Student: The target is a bacterial DinB-like domain-containing protein, with this sequence: MPRPVAAEYAPYYGRYIDKVPDGDLLRTLEDQGRETQAVLAGLSEAKALHRYAPGTWSVKEVIGHVTDTERVFSYRALRFARGDAIALPGFDENAWVPAGSFDARSLKDLAAELDVVRRATIALFRGLDAAALARRGTASDNAVSVRAIAWIIAGHERHHVALLHERYKV

The starting design is a 78-residue minibinder: SHVPMNDEQFAAFLEELTPAEQRRARFLRNEVKRKARAFDSRDFDETDEQLDAAMEALEEFLDDHRDALDAMPAKFQQ

Here is the predicted structure of the unmutated complex.
């Protein structure tokens, strides 16, 4: 699955896509999924509830947000891959994260859900041909290709895992 | 660093401050909360440097009031 060109996505998604190495994106999603799981397996519950400043998410909430975002973006990819070009809404992570009650769940449970969602994401994109990957739709008032969505999923996780390392000191 | 202190710890810290210091402490902490919300939102372009500046301002205030931090009950100093 080749890297999308800039015309395939809103400019601000470049910060996510630029974090993704060149290569087979499905292999990248598999590899970074294992890397994320290894990071999470090394954390105590106390570390998983850590926030690095007032108003920041806990590690659990970051992981819940990554999982939620992957589901939303996979749904967008599914609809557009099927040729359904109806405009799709955005979502408000600042409302969704508190509503998810992620701090009340074990980190092991949250990690297991992310793993299941990642496997579903990979299966979805593996089943798409070149024509489906090139299809475009509109989400959050921005045109985006199915291919670009896959790259955004990979880069969005990389962004948040980097944040866990850099600010949460995980 | 004391910047990550939770709401209970912060309330204990405020009890060791004058009313003017309390207003400043609340302002600085609320600025960190506001910038952190924008940083963790969909729009990342504007917020990394602003969050760092807000966290640095709060950290400087806490360092300047180390005696108040040390005066909190021991249960809040962990």
């Amino acid at each position: 699955m080749p890297r999308p060109v800039a015309a395939e996505y809103a400019p601000y998604y470049g910060r996510y896509i630029d974090k993704v190495p060149d290569g087979d994106l499905l292999r990248t999603l598999e590899d970074q999924g294992r890397e994320t799981q290894a990071v999470l397996a090394g954390l105590s519950e106390a570390k998983a509830l850590h926030r690095y400043a007032p108003g920041t998410w806990s590690v659990k909430e970051v992981i819940g947000h990554v999982t939620d975002t992957e589901r939303v973006f996979s749904y967008r990819a599914l609809r557009f891959a099927r040729g359904d070009a109806i405009a799709l809404p955005g979502f408000d992570e600042n409302a969704w994260v508190p509503a998810g009650s992620f701090d009340a769940r074990s980190l092991k449970d949250l990690a297991a859900e992310l793993d299941v969602v990642r496997r579903a994401t990979i299966a979805l994109f593996r089943g798409l041909d070149a024509a489906a990957l090139a299809r475009r739709g509109t989400a959050s008032d921005n045109a985006v290709s199915v291919r670009a969505i896959a790259w955004i999923i990979a880069g969005h996780e990389r962004h948040h895992v980097a944040l866990l390392h850099e600010r949460y000191k995980v | 660093s004391h910047v990550p202190m939770n709401d209970e710890q912060f309330a204990a810290f405020l009890e060791e401050l004058t009313p003017a210091e309390q207003r400043r402490a609340r302002f600085l902490r609320n600025e960190v909360k506001r910038k952190a919300r924008a940083f963790d939102s969909r729009d990342f372009d504007e917020t990394d440097e602003q969050l760092d500046a807000a966290m640095e301002a709060l950290e400087e205030f806490l360092d300047d009031h180390r005696d108040a931090l040390d005066a909190m009950p021991a249960k809040f100093q962990q």

How does it sit on the target?

Tutor: The structures and the effects of every mutation are computed predictions, not measurements. The binder gathers around a target loop: its Pro4 and Leu51 rest on the target's Tyr52, its Val3 on Ala53, and its Met55 on both. From binder helix 2, Arg29, Val32 and Lys33 meet that loop's Pro54. Along a helical stretch of the target, His159 touches binder Phe44, Leu163 touches binder Phe39, and Arg167 forms salt bridges with Asp48 and Asp52 of binder helix 3.

Student: What does F44D do in the first trial?

Tutor: It is predicted to be harmless but no improvement, so the start remains the running best. The binder's loop loses its aromatic contact with target His159, and Asp44 finds no lasting partner. Its neighbour Asp43, however, now packs against that histidine and hydrogen bonds to it, which may offset the loss.

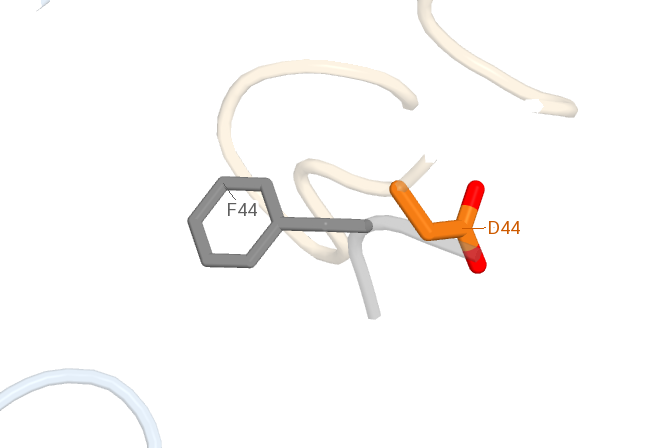
F44D with the old binder laid onto the new pose, old side chain gray and new orange; target residues, blue in close-ups, are too distant to appear here. In every panel, a dashed line is a polar contact in that particular model; the text counts only contacts that most of the models share.

Student: What about K33H+F39Y+D52Y?

Tutor: Predicted affinity falls sharply. The original side chains meet the target's Pro54, Leu163 and Arg167, respectively, and the variant has no reliable placement. A tyrosine cannot keep binder Asp52's salt bridge, which is one plausible cost among the three changes.

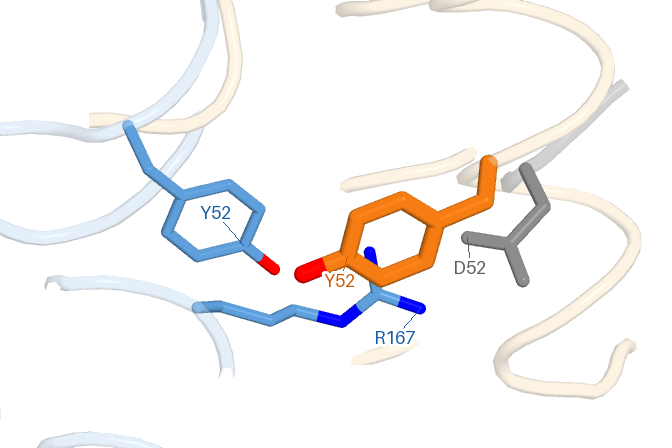
D52Y laid onto the earlier pose, with target Tyr52 and Arg167.

Student: And R29V+A36V+S41H?

Tutor: It comes out far behind in the prediction, and how it docks is uncertain. In binder helix 2, Arg29 originally lies against target Pro54, Ala36 grazes target Pro54, Gly55 and Thr56, and Ser41 has no steady partner. Valine might crowd the target loop at position 36, and it suits helices less well than either residue it replaces.

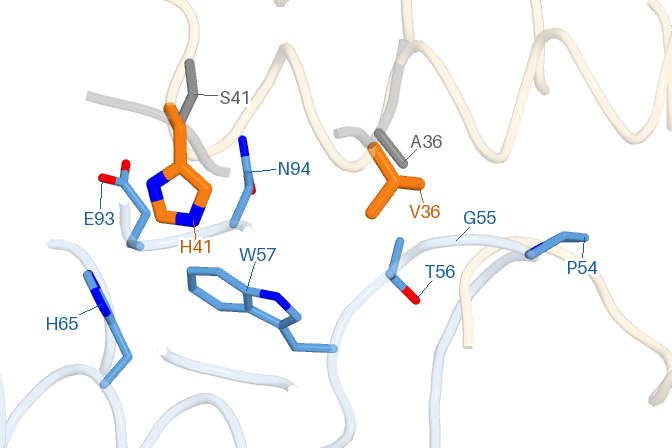
S41H+A36V laid onto the earlier pose, near target Pro54, Gly55, Thr56, Trp57 and Asn94.

Student: How does D40Y fare?

Tutor: Computed binding goes up greatly, and this becomes the running best. Asp40, in binder helix 2, only brushes the target's Trp57 and Glu93. Tyr40 hydrogen bonds to target Tyr52 and Tyr168 and packs against Tyr52, Thr56, Trp57 and Leu163. The ring probably fills unused space, and removing a negative charge near Glu93 may help too. Binder Arg37 and Arg42 also gain backbone hydrogen bonds to target Asn94 and Tyr12, respectively.

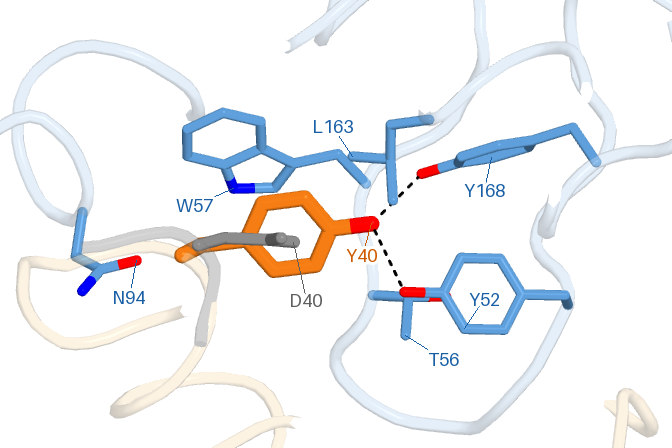
D40Y among target Tyr52, Thr56, Trp57, Asn94, Leu163 and Tyr168.

Student: With Tyr40 carried forward, what does K33V+F44L+M55F do?

Tutor: It is predicted to be very harmful. In the running best, binder Lys33 touches target Pro54, Phe44 lies against target Arg15, Tyr16 and His159, and Met55 covers target Tyr52 and Ala53. All three packing side chains change shape at once, and without a dependable pose the damage cannot be traced.

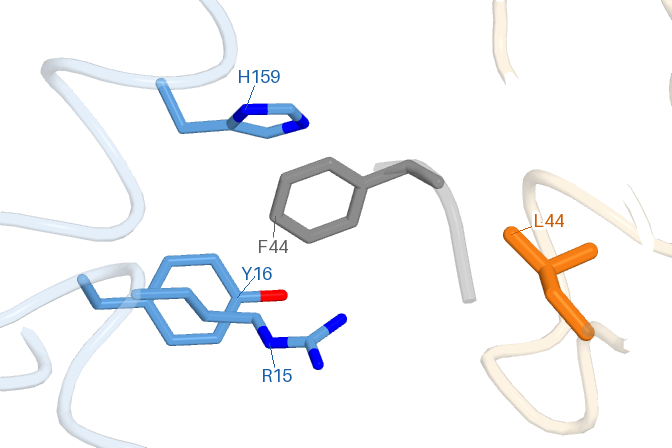
F44L laid onto the earlier pose, beside target Arg15, Tyr16 and His159.

Student: What happens with P4M+Y40L+D48E?

Tutor: Computed binding goes down steeply, leaving no trustworthy arrangement. Leucine cannot make the side-chain hydrogen bonds of binder Tyr40, a likely loss. But binder Pro4, on target Tyr52, and Asp48, now only skimming target Arg167, change too, so leucine cannot take all the blame.

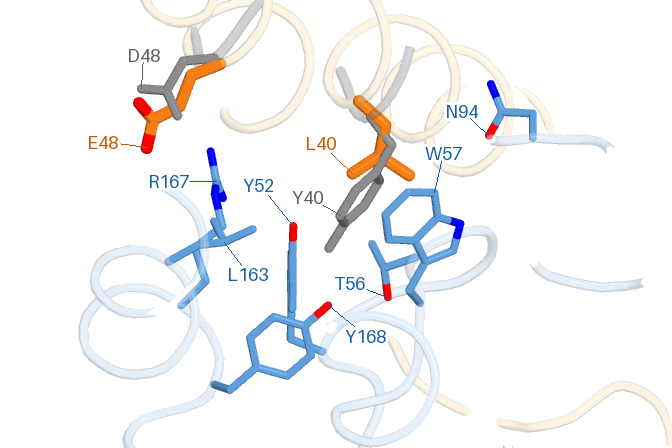
Y40L+D48E laid onto the earlier pose, with target residues including Tyr52, Trp57, Arg167 and Tyr168.

Student: And R37Y+F39W+D48Q?

Tutor: Predicted affinity falls a long way. Before the change, binder Arg37 contacts target Asn94, Phe39 sits against target Leu163 and Arg167, and Asp48 just reaches that arginine. The bulky new rings may fit poorly, though the variant's placement is too uncertain to show it.

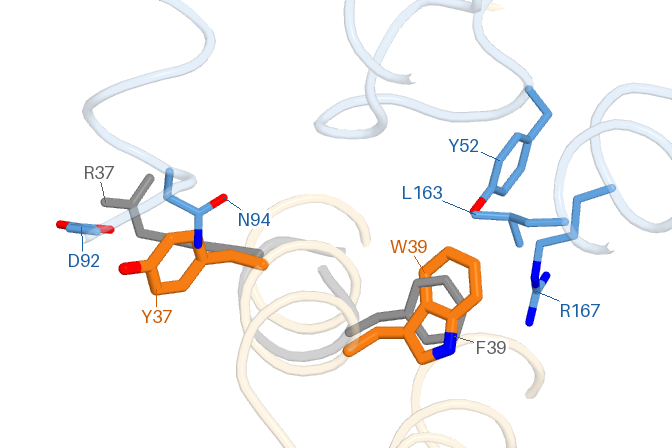
F39W+R37Y laid onto the earlier pose, with target Tyr52, Asp92, Asn94, Leu163 and Arg167.

Student: How about S41H+D43Y+L58K?

Tutor: This trial comes out far behind in the prediction, with no settled binding mode. The contacts do not explain it: binder Ser41 only grazes target Glu93 and Asn94, while binder Asp43 and Leu58 have no consistent target partner in the running best.

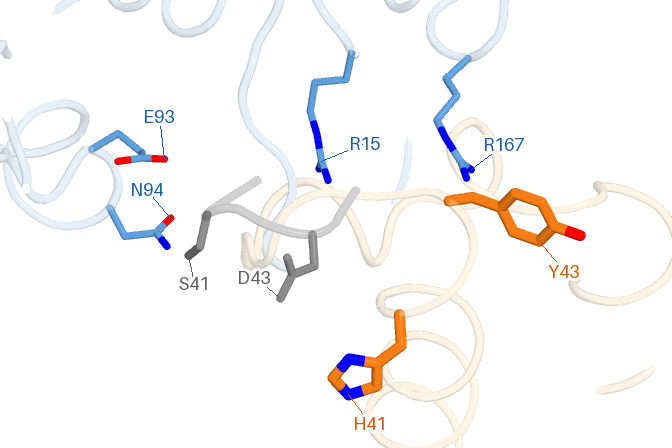
S41H+D43Y laid onto the earlier pose, with target Arg15, Glu93, Asn94 and Arg167.

Student: What does K33L+D48T+D52G give?

Tutor: It is predicted to be strongly harmful, and no clear pose emerges. The binder gives up both acids near target Arg167, including the salt-bridging Asp52, and glycine may loosen helix 3. Replacing binder Lys33 against target Pro54 could also contribute.

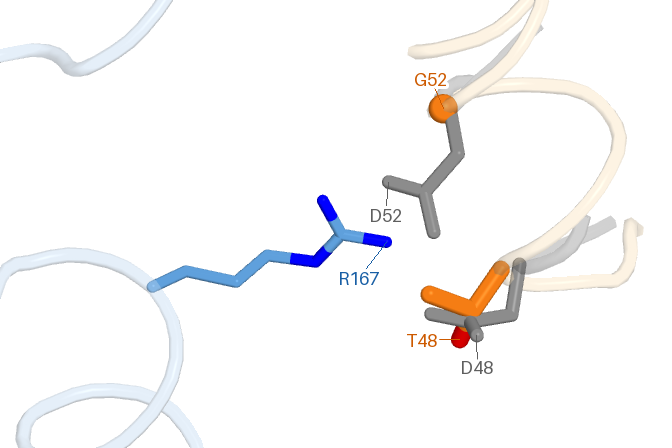
D48T+D52G laid onto the earlier pose, beside target Arg167.

Student: And P4N+F44D+M55I?

Tutor: Predicted affinity rises, and all three mutations enter the running best. Binder Asn4 keeps proline's contact with target Tyr52 and adds a hydrogen bond to the backbone of target Arg51. Ile55 packs where methionine did. Asp44 gives up the ring's packing and hardly reaches target Arg15, but binder Asp43 gains hydrogen bonds to target Arg15 and Tyr16. Binder Tyr40 trades its bond to target Tyr52 for one to the Trp57 backbone and leaves Leu163, while binder Val3 leaves target Ala53. This trial alone cannot divide the credit.

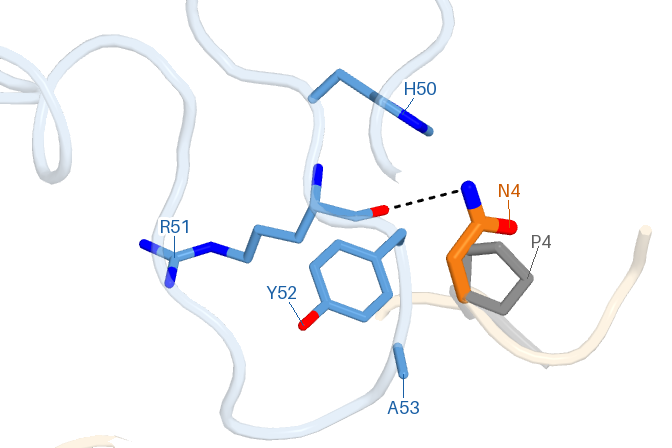
P4N beside target His50, Arg51, Tyr52 and Ala53.

Student: What does N4P do by itself?

Tutor: Computed binding goes down sharply, so Asn4 stays. Proline cannot donate the hydrogen bond to target Arg51 and only skims His50, Arg51 and Tyr52. Binder Val32 and Lys33 lose target Pro54, although binder Met5 picks it up, and Tyr40 loses target Thr56. In this setting, Asn4 seems to help seat the binder on the loop.

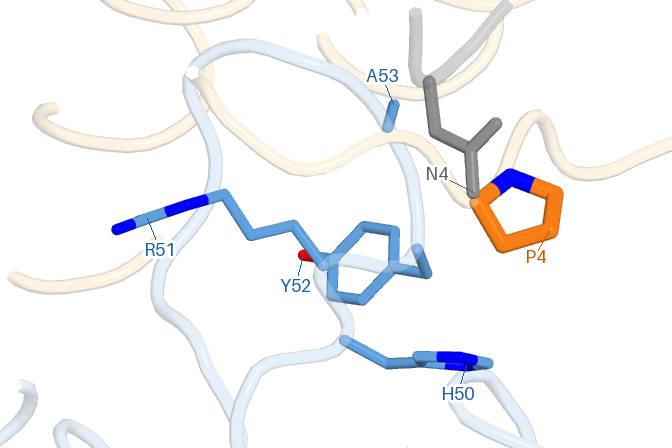
N4P beside target His50, Arg51, Tyr52 and Ala53.

Student: And N4P+Y40Q+D48E?

Tutor: That comes out ahead in the prediction and becomes the running best. Binder Gln40 keeps tyrosine's packing on target Thr56 and Trp57, and hydrogen bonds to the backbones of Gly55 and Trp57 as well as to Asn94. An amide both donates and accepts hydrogen bonds, which suits exposed loop backbone. Glu48 retains the salt bridge that Asp48 has by now regained with target Arg167. Binder Pro4 rests on target His50 and Tyr52, and Val3 returns to target Ala53. Since N4P alone is harmful, the gain points to Y40Q+D48E as a pair.

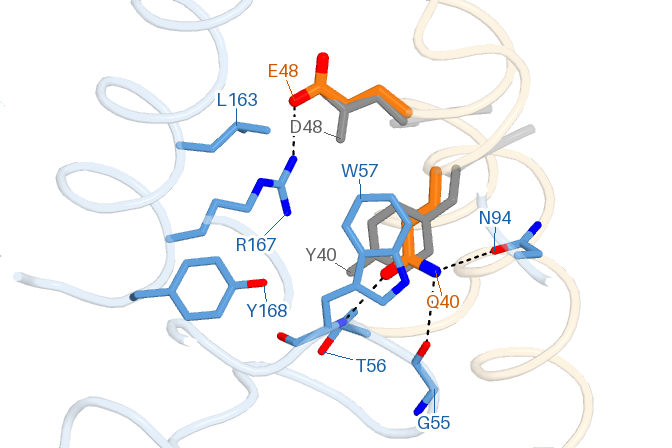
Y40Q+D48E with target residues including Gly55, Thr56, Trp57, Asn94 and Arg167.

Student: From there, what about Q22R+D43Q+E46G?

Tutor: Predicted affinity falls steeply, and the variant cannot be placed with confidence. Binder Gln22 and Glu46 have no stable target contacts, whereas Asp43 now hydrogen bonds to target Tyr16 and His159 and has a backbone bond to Arg15. A longer, neutral glutamine may disrupt that network, making D43Q the main suspect.

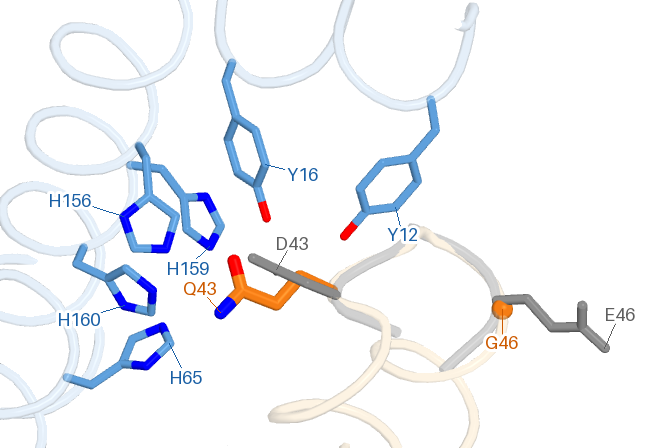
D43Q+E46G laid onto the earlier pose, with target Tyr12, Tyr16, His65, His156, His159 and His160.

Student: How does E8R+Q40N+S41K do?

Tutor: It is predicted to be harmful. Binder Asn40 still touches target Trp57 and bonds to Asn94, but loses Thr56 and both bonds to the loop backbone, perhaps because it is one carbon shorter than glutamine. Binder Asp43 also loses its bond to target Tyr16. Positions 8 and 41 make little or no contact before or after, though their added positive charge could matter.

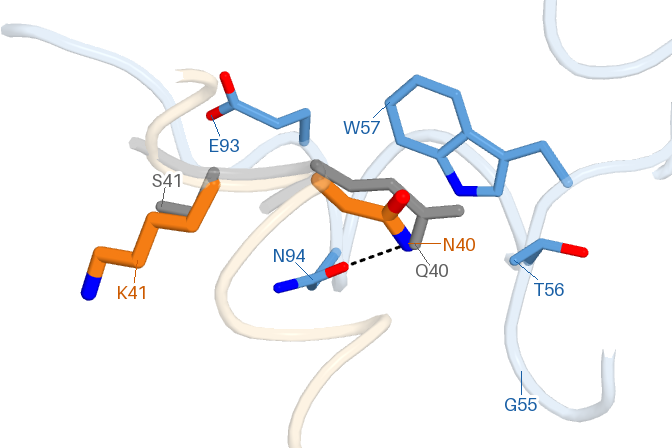
Q40N+S41K with target Gly55, Thr56, Trp57, Glu93 and Asn94.

Student: What of H2Y+Q9E+D43Q?

Tutor: Computed binding goes down a great deal, with no convincing pose. Neither His2 nor Gln9 of the binder steadily touches the target. Two very poor variants now share D43Q, strengthening the inference that Asp43's bonds to target Tyr16 and His159 matter, although neither isolates it.

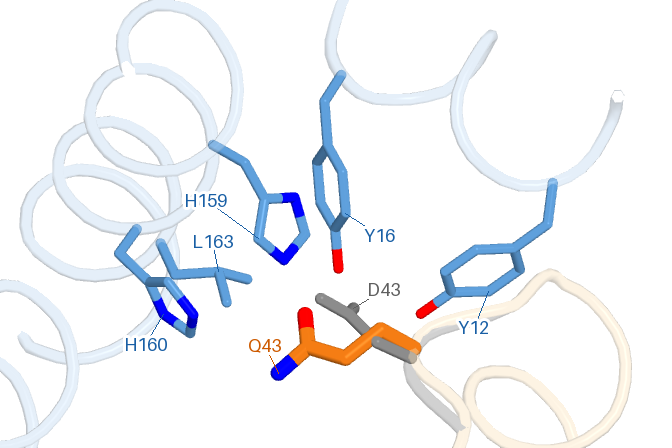
D43Q laid onto the earlier pose, with target Tyr12, Tyr16, His159, His160 and Leu163.

Student: And P4A+D43H+T47S?

Tutor: It comes out behind in the prediction. Binder His43 keeps the bonds to target Arg15 and Tyr16 but no longer hydrogen bonds to His159. Ala4 only brushes target Arg51 and Tyr52, losing proline's packing, and position 47 stays out of steady contact. Binder Gln40, Ile55 and Leu58 each lose a contact with the target loop. New hydrogen bonds from binder Ser41 and Arg42 apparently do not compensate.

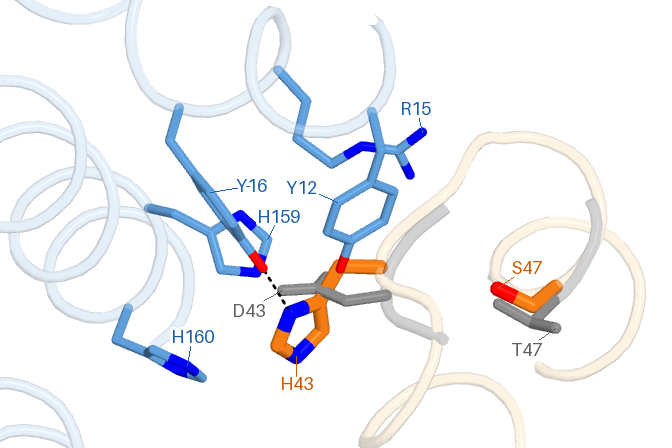
D43H+T47S with target Tyr12, Arg15, Tyr16, His159 and His160.

Student: What does R29M+Q40Y+E48W do?

Tutor: Predicted affinity falls heavily, and the docking becomes unreliable. The mutations replace binder Arg29 on target Pro54, the hydrogen-bonding amide of Gln40, and the acid paired with target Arg167. Tyrosine serves well at position 40 in earlier designs, so the other two mutations, or the altered surroundings, may be responsible.

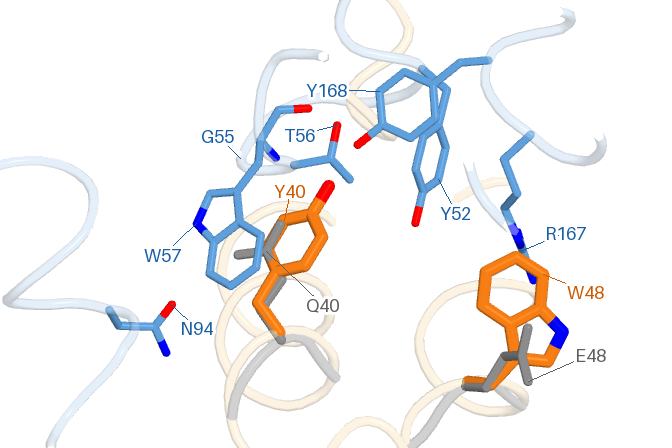
Q40Y+E48W laid onto the earlier pose, with target residues including Gly55, Trp57, Asn94 and Arg167.

Student: Which design is best overall?

Tutor: The one produced by N4P+Y40Q+D48E, which comes out far ahead of the start in the prediction and has a confidently modelled interface. Its net changes are D40Q+F44D+D48E+M55I, giving: SHVPMNDEQFAAFLEELTPAEQRRARFLRNEVKRKARAFQSRDDDETEEQLDAAIEALEEFLDDHRDALDAMPAKFQQ

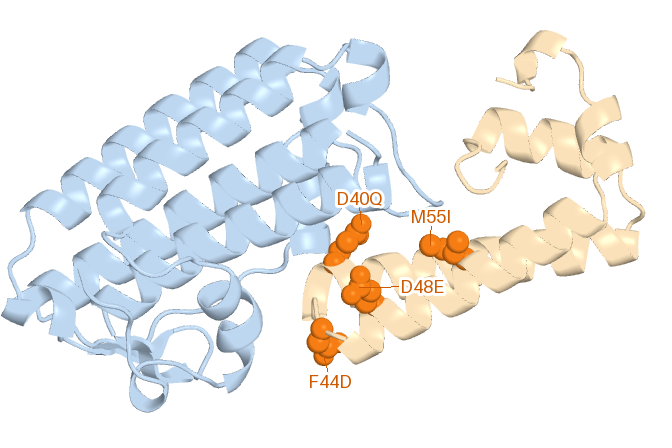
The final complex, target pale blue and binder pale orange, with side chains that differ from the start as orange spheres.

Student: So what does this target want from a binder?

Tutor: The predictions favor a side chain at binder position 40 that both packs against target Thr56 and Trp57 and forms hydrogen bonds: glutamine in the best design, or tyrosine in some settings. They favor aspartate at 43, facing target Tyr16 and His159, and acids at 48 and 52 for target Arg167.

Around these polar contacts, they favor close packing: binder Val3, Leu51 and Ile55 over target Tyr52 and Ala53, binder Arg29, Val32, Lys33 and Leu58 around target Pro54, and binder Phe39 on target Leu163. Binder position 4 can take asparagine or proline, depending on what sits at 40 and 48, and position 44 needs no aromatic ring.

They disfavor aspartate, asparagine or leucine at 40, glutamine or histidine at 43, and removing the acids that face Arg167. Most of those warnings come from combined mutations, so they are less certain than the single changes.